A nanobody against a YHS domain-containing protein

The target was a YHS domain-containing protein from Pseudomonadota, possibly a single domain of the full protein. Its modelled binding site combined a loop and adjoining strand with a second patch formed by helices and loops.

Target sequence: MPKARLLITTVMLLLFTLGNTWAAERINTLEKQGLFSYQPNGIAIRGYDTVAYFTQGKPLEGKKQFVTEWQGATWRFASQEHLDLFKSEPEKYAPQYGGYCAYGVAQSNLVKIEPDQWTIYDDKLYLNYNAKLNEEWKQDIPGFIKTGDELFESLLKTQ

Starting nanobody: QVQLVESGGGLVQAGGSLRLSCAASGRTSSITEVGWFRQAPGKERDIVAAISWNGDETYYADSVKGRFTISRDNAKNTVYLQMNSLKPEDTAVYYCNAYRRSYSGLAYAHSWGQGTQVTVSS

Residues are numbered sequentially along each chain, not by an antibody scheme. Every structure was computed, and every verdict on binding is a prediction from a modelled interface, not a measurement.

At the start, the binder's Glu33 hydrogen-bonded to the backbone of target Leu35, Phe36 and Ser37, with binder Glu57, Tyr59 and Tyr99 packed around that loop. Binder His110 hydrogen-bonded to the target strand at Tyr38 and Gln39, while binder Leu106 and Ala107 met the second patch. Each mutant was made from and compared with the current lead, the best design so far, and its substitutions were kept only if it took that place.

Serine 52 to tyrosine in CDR2, with asparagine 97 to arginine in CDR3, was likely a large setback. Ser52 had only grazed target Leu35 and Phe36, and Asn97 target Gln39. The mutant could not be placed reliably on the target, perhaps because one or both larger side chains lacked room.

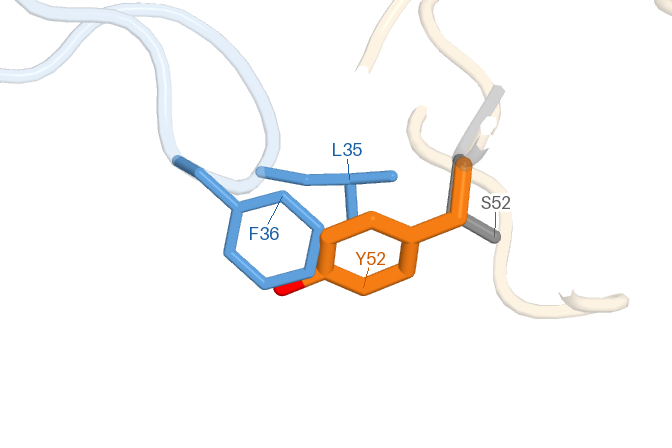
Serine 52 to tyrosine is overlaid on the earlier pose near target Leu35 and Phe36, with the old side chain gray, the new one orange and target residues blue. Dashes in these pictures mark polar contacts in a single prediction; the text counts only contacts that most of the models share.

When introduced alone, arginine 100 to histidine in CDR3 was predicted to impair binding severely. Arg100 had made no lasting contact with the target, so the contacts did not explain why the mutant lacked a dependable pose.

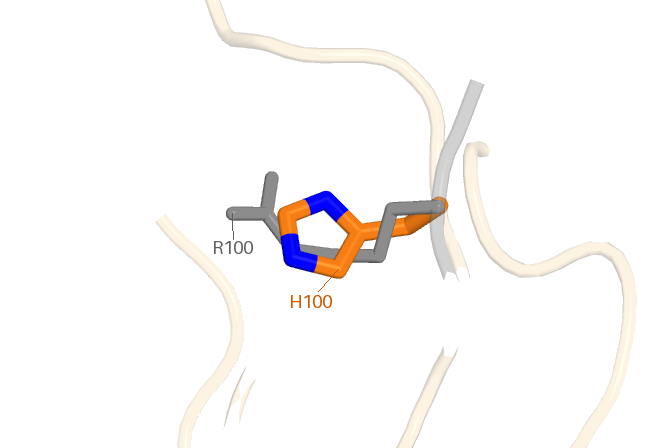
Arginine 100 to histidine is overlaid on the earlier pose, with no target residue close enough to draw.

Given tyrosine 59 to phenylalanine, tyrosine 99 to arginine and tyrosine 103 to valine, predicted binding dropped sharply. Tyr59 in CDR2 had rested on target Gly34 and Leu35, and Tyr99 in CDR3 on target Phe36 and Ser37, while the binder's Tyr103 had no regular partner. No convincing complex emerged. Trading a ring for a charge beside Phe36 was one plausible cause.

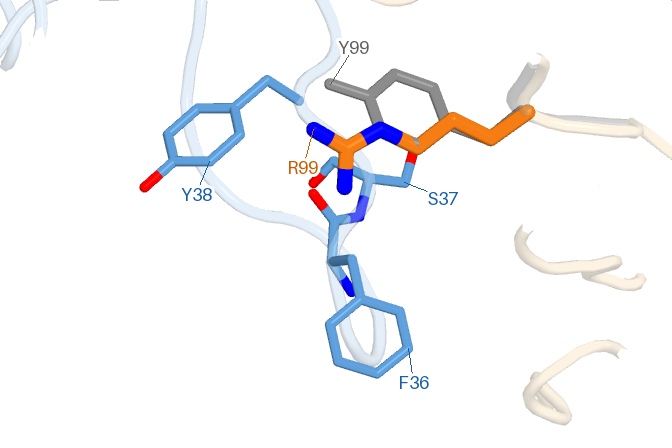
Tyrosine 99 to arginine is overlaid on the earlier pose beside target Phe36, Ser37 and Tyr38.

After threonine 32 to leucine, tyrosine 99 to aspartate and alanine 107 to glycine, modelled binding deteriorated. Thr32 in CDR1 had brushed target Phe36, Tyr99 had packed against it, and Ala107 in CDR3 had met target Asn109. The new pose was uncertain, but shortening two contacting side chains may have cost packing.

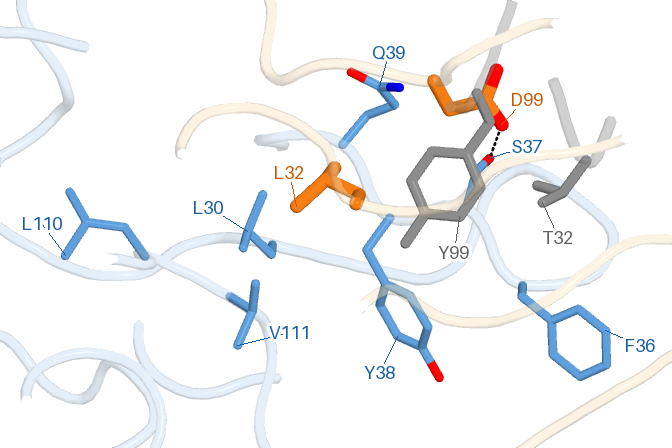
Tyrosine 99 to aspartate and threonine 32 to leucine appear with target residues including Phe36, Ser37 and Tyr38.

Tyrosine 103 to tryptophan with serine 104 to threonine, both in CDR3, was likely a wash. Neither ring at binder position 103 engaged the target consistently, and Thr104 lost only a glancing contact with target Asn109.

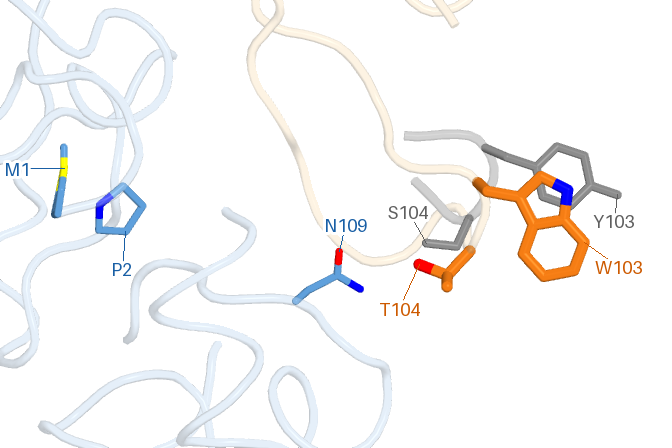
Tyrosine 103 to tryptophan and serine 104 to threonine appear with target Met1, Pro2 and Asn109.

Introduced together in CDR3, arginine 100 to histidine, alanine 107 to phenylalanine and histidine 110 to asparagine improved predicted binding, and this mutant became the current lead. Where alanine had reached only target Asn109, Phe107 also lay against Gly104, Gln107, Val111, Tyr129 and Leu133, a partly hydrophobic surface suited to a broad ring. Asn110 kept the hydrogen bonds to target Gln39 and the Tyr38 backbone, though not histidine's packing on Gln39. The pose shifted, bringing framework Arg45 against target Trp22 and letting the backbone of binder Tyr108 hydrogen-bond to target Tyr129.

Phe107 offered the most plausible explanation, but no mutant isolated it. His100, damaging on its own, was carried along without a steady contact, a reminder that a substitution's effect can depend on its company.

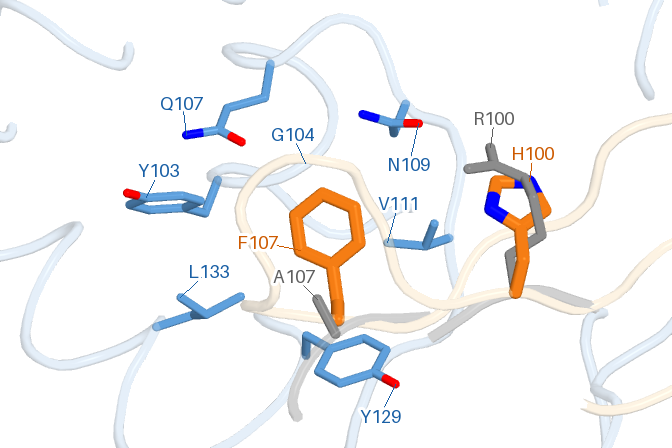
Alanine 107 to phenylalanine and arginine 100 to histidine appear with target residues including Asn109, Val111 and Tyr129, the old binder overlaid on the new pose.

Given glutamate 57 to arginine in CDR2, computed binding rose, making this mutant the current lead. Both side chains leaned on target Leu35, as the hydrocarbon stems of charged residues can. The reversed charge or longer reach may have helped, but no new contact accounted for the gain.

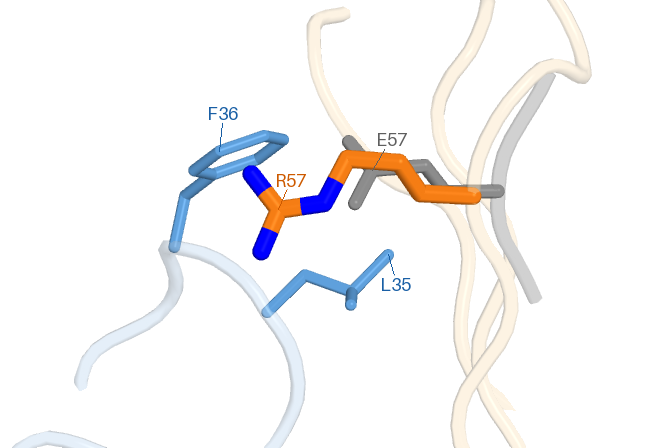
Glutamate 57 to arginine appears beside target Leu35 and Phe36.

After threonine 32 to isoleucine, predicted binding remained comparable. The more hydrophobic side chain turned a light touch on target Phe36 into packing, yet that was not enough to displace the current lead.

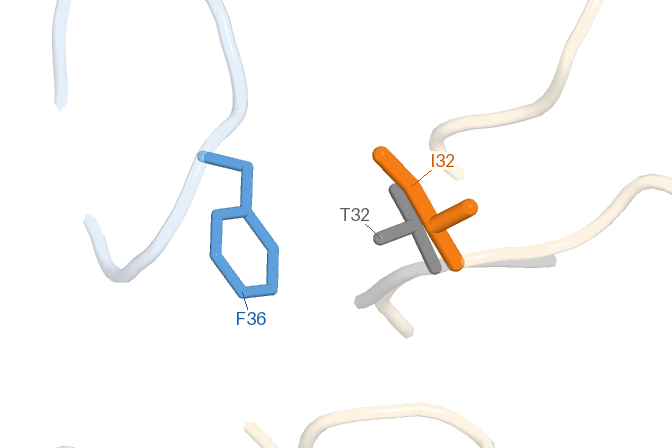
Threonine 32 to isoleucine appears beside target Phe36.

Combining arginine 57 to tyrosine, histidine 100 to glutamine and phenylalanine 107 to valine was likely a major setback. Arg57 had contacted target Leu35, His100 had no steady partner, and Phe107 had covered the patch around target Val111 and Tyr129. Valine was probably too short to span that patch, although the lack of a reliable pose and the other substitutions left the cause open.

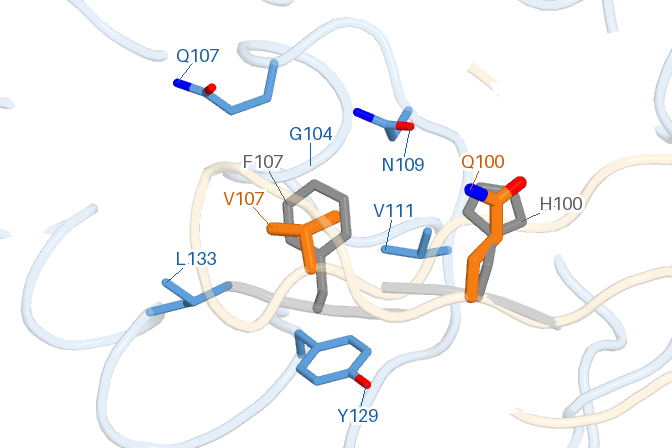
Phenylalanine 107 to valine and histidine 100 to glutamine are overlaid on the earlier pose with target residues including Val111, Tyr129 and Leu133.

When introduced into CDR2, threonine 58 to isoleucine had no appreciable effect on modelled binding. Both residues merely skimmed target Leu35, so the added hydrophobic surface apparently had little to bury against.

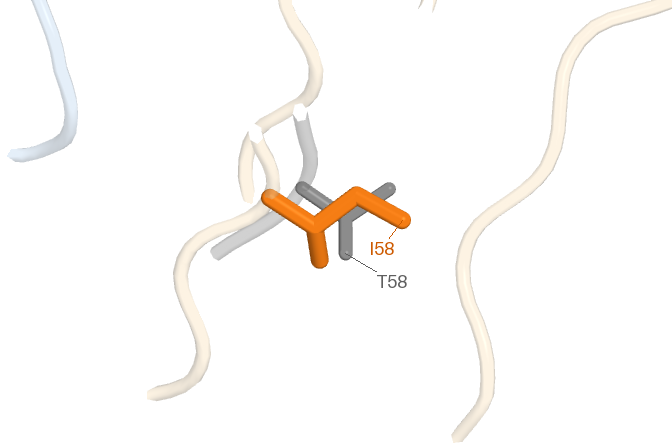
Threonine 58 to isoleucine appears with no target residue near enough to draw.

Given isoleucine 51 to tyrosine and asparagine 110 back to histidine, predicted binding dropped steeply. His110 preserved the hydrogen bonds to the target strand, while Tyr51 in CDR2 lost a faint contact with target Leu35. Binder Glu33 gained a hydrogen bond to target Ser37 but lost both its bond and its packing with Leu35, and framework Ile47 left target Gln33. Since histidine had served in the starting design, the bulky tyrosine was the likelier source of disturbance, though it was not tested alone.

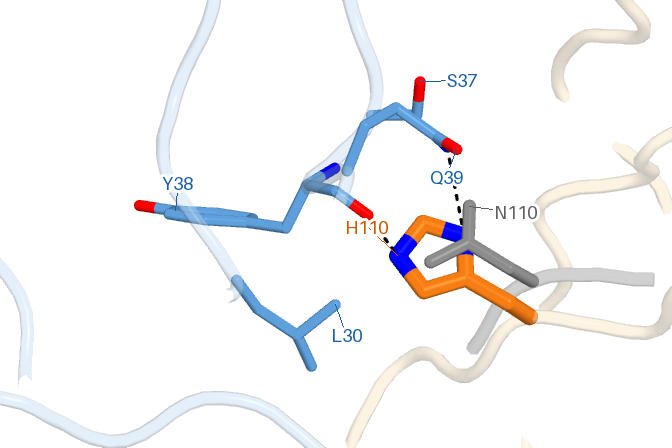
Asparagine 110 to histidine appears with target Leu30, Ser37, Tyr38 and Gln39.

After tyrosine 59 to serine, tyrosine 99 to leucine and leucine 106 to tryptophan, computed binding deteriorated. Little Ser59 scarcely reached target Gly34 and Leu35, whereas Leu99 still met Phe36 and Ser37. Trp106 stayed on target Leu133 but exchanged target Tyr103 for Lys132, and binder Asn110 traded its bond to the target's Tyr38 backbone for one to Ser37. Thinner cover over the loop may have outweighed the relief of a like-charge pairing between binder Glu44 and target Glu25.

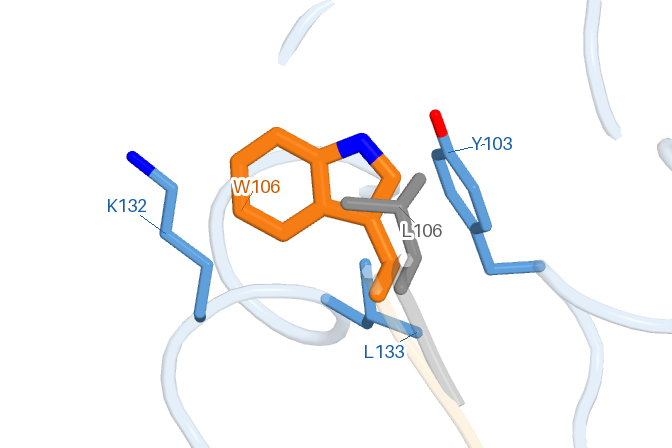
Leucine 106 to tryptophan appears with target Tyr103, Lys132 and Leu133.

Threonine 32 to isoleucine with alanine 109 to leucine was likely an improvement, and both passed into the current lead. Ile32 again settled against target Phe36. In CDR3, Ala109 had only grazed target Asn109 and Val111, whereas the longer leucine packed against Asn109. Because Ile32 alone had made little difference to the same lead, the gain seemed to require Leu109, by itself or in partnership.

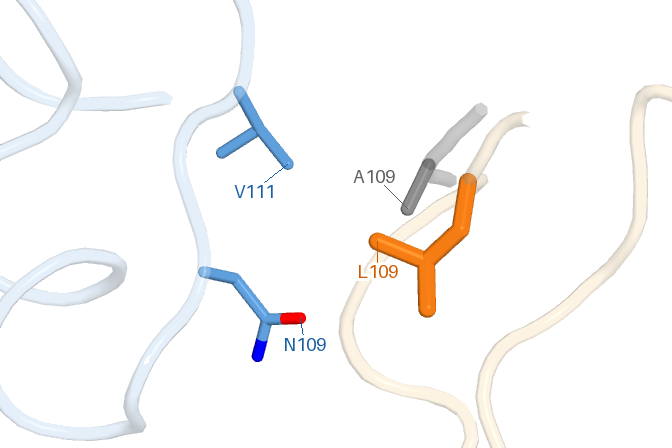
Alanine 109 to leucine appears beside target Asn109 and Val111.

Introduced together, isoleucine 32 back to threonine, tyrosine 99 to glutamate and arginine 101 to tyrosine greatly impaired predicted binding. Thr32 let go of target Phe36, Glu99 kept Phe36 but lost Ser37, and binder position 101 still had no steady contact. Hydrogen bonds to the target backbone also vanished, from Glu33 to Ser37 and from Asn110 to Tyr38. A second carboxylate at the loop already held by Glu33 may have unsettled them.

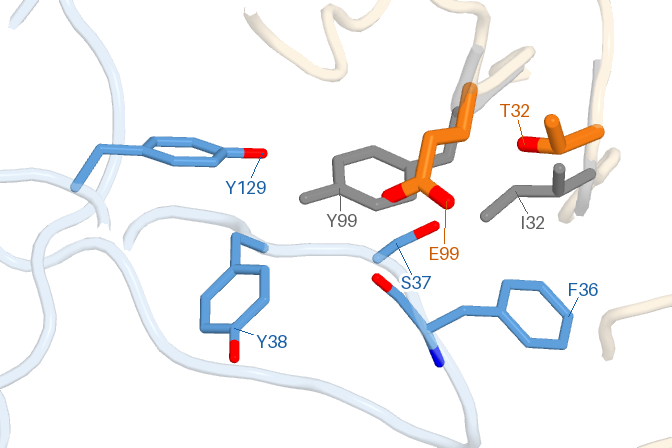
Tyrosine 99 to glutamate and isoleucine 32 to threonine appear with target Phe36, Ser37, Tyr38 and Tyr129.

Given arginine 57 to serine and tyrosine 99 to tryptophan, modelled binding dropped. Ser57 still touched target Leu35, and Trp99 added target Tyr38 to tyrosine's contacts, but binder Leu109 came off target Asn109. The larger ring may have nudged CDR3, or the loss of arginine may have mattered.

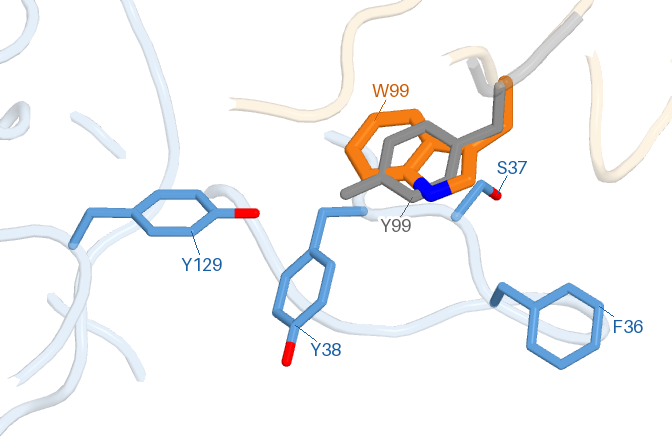
Tyrosine 99 to tryptophan appears with target Phe36, Ser37, Tyr38 and Tyr129.

After glutamate 33 to phenylalanine and tyrosine 99 to phenylalanine, predicted binding deteriorated badly, and no trustworthy pose remained. Position 99 lost only a hydroxyl, whereas a phenyl ring at 33 could not replace glutamate's hydrogen bonds to the backbone of target Leu35, Phe36 and Ser37. That made the CDR1 substitution the stronger suspect.

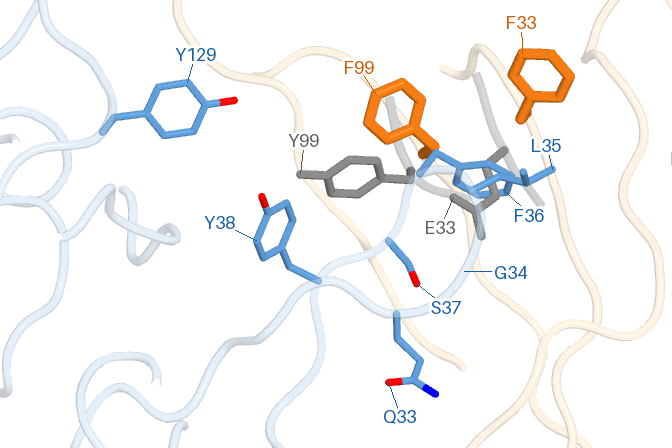
Glutamate 33 to phenylalanine and tyrosine 99 to phenylalanine appear with target Gln33 through Tyr38 and Tyr129.

Serine 52 to isoleucine with tyrosine 99 to aspartate was likely a setback. Ile52 gained packing against target Phe36, but the short, charged Asp99 hardly reached Phe36 or Ser37. Binder Glu33 also lost its packing on Phe36, while Asn110 gained a hydrogen bond to target Ser37. The additions apparently did not repay the losses.

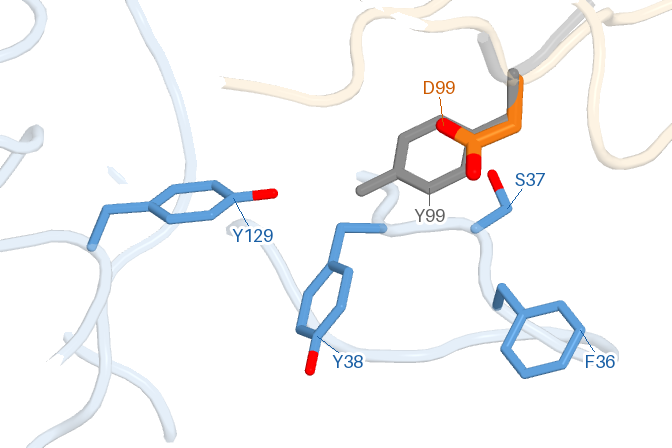
Tyrosine 99 to aspartate appears with target Phe36, Ser37, Tyr38 and Tyr129.

The best design overall carried Ile32, Arg57, His100, Phe107, Leu109 and Asn110. It had a confidently modelled interface and was predicted to bind far better than the start.

Final nanobody: QVQLVESGGGLVQAGGSLRLSCAASGRTSSIIEVGWFRQAPGKERDIVAAISWNGDRTYYADSVKGRFTISRDNAKNTVYLQMNSLKPEDTAVYYCNAYHRSYSGLFYLNSWGQGTQVTVSS

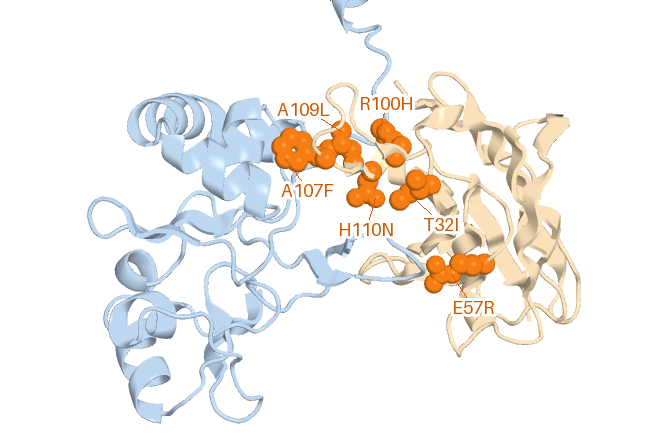
The final complex shows the target in pale blue and the binder in pale orange, with side chains that differ from the start as orange spheres.

The predictions favored a binder that held the target's Leu35 to Ser37 loop through its backbone with glutamate at 33, and surrounded it with arginine at 57 and tyrosines at 59 and 99. The neighboring target strand suited a hydrogen-bonding side chain at binder position 110, with framework Phe37 and Trp112 against target Gln39. At the second patch, the predictions favored hydrophobic bulk from CDR3: phenylalanine at 107 and leucines at 106 and 109, the last paired with isoleucine at 32 on the loop.

They disfavored mutants that removed binder Glu33, shrank position 107, put tyrosine at 51 or 52, or replaced Tyr99, although each of those changes came with others. Extra bulk at peripheral binder positions 58, 103 and 104 brought no predicted gain, and position 100 showed that a residue without steady target contacts was not always safe to change.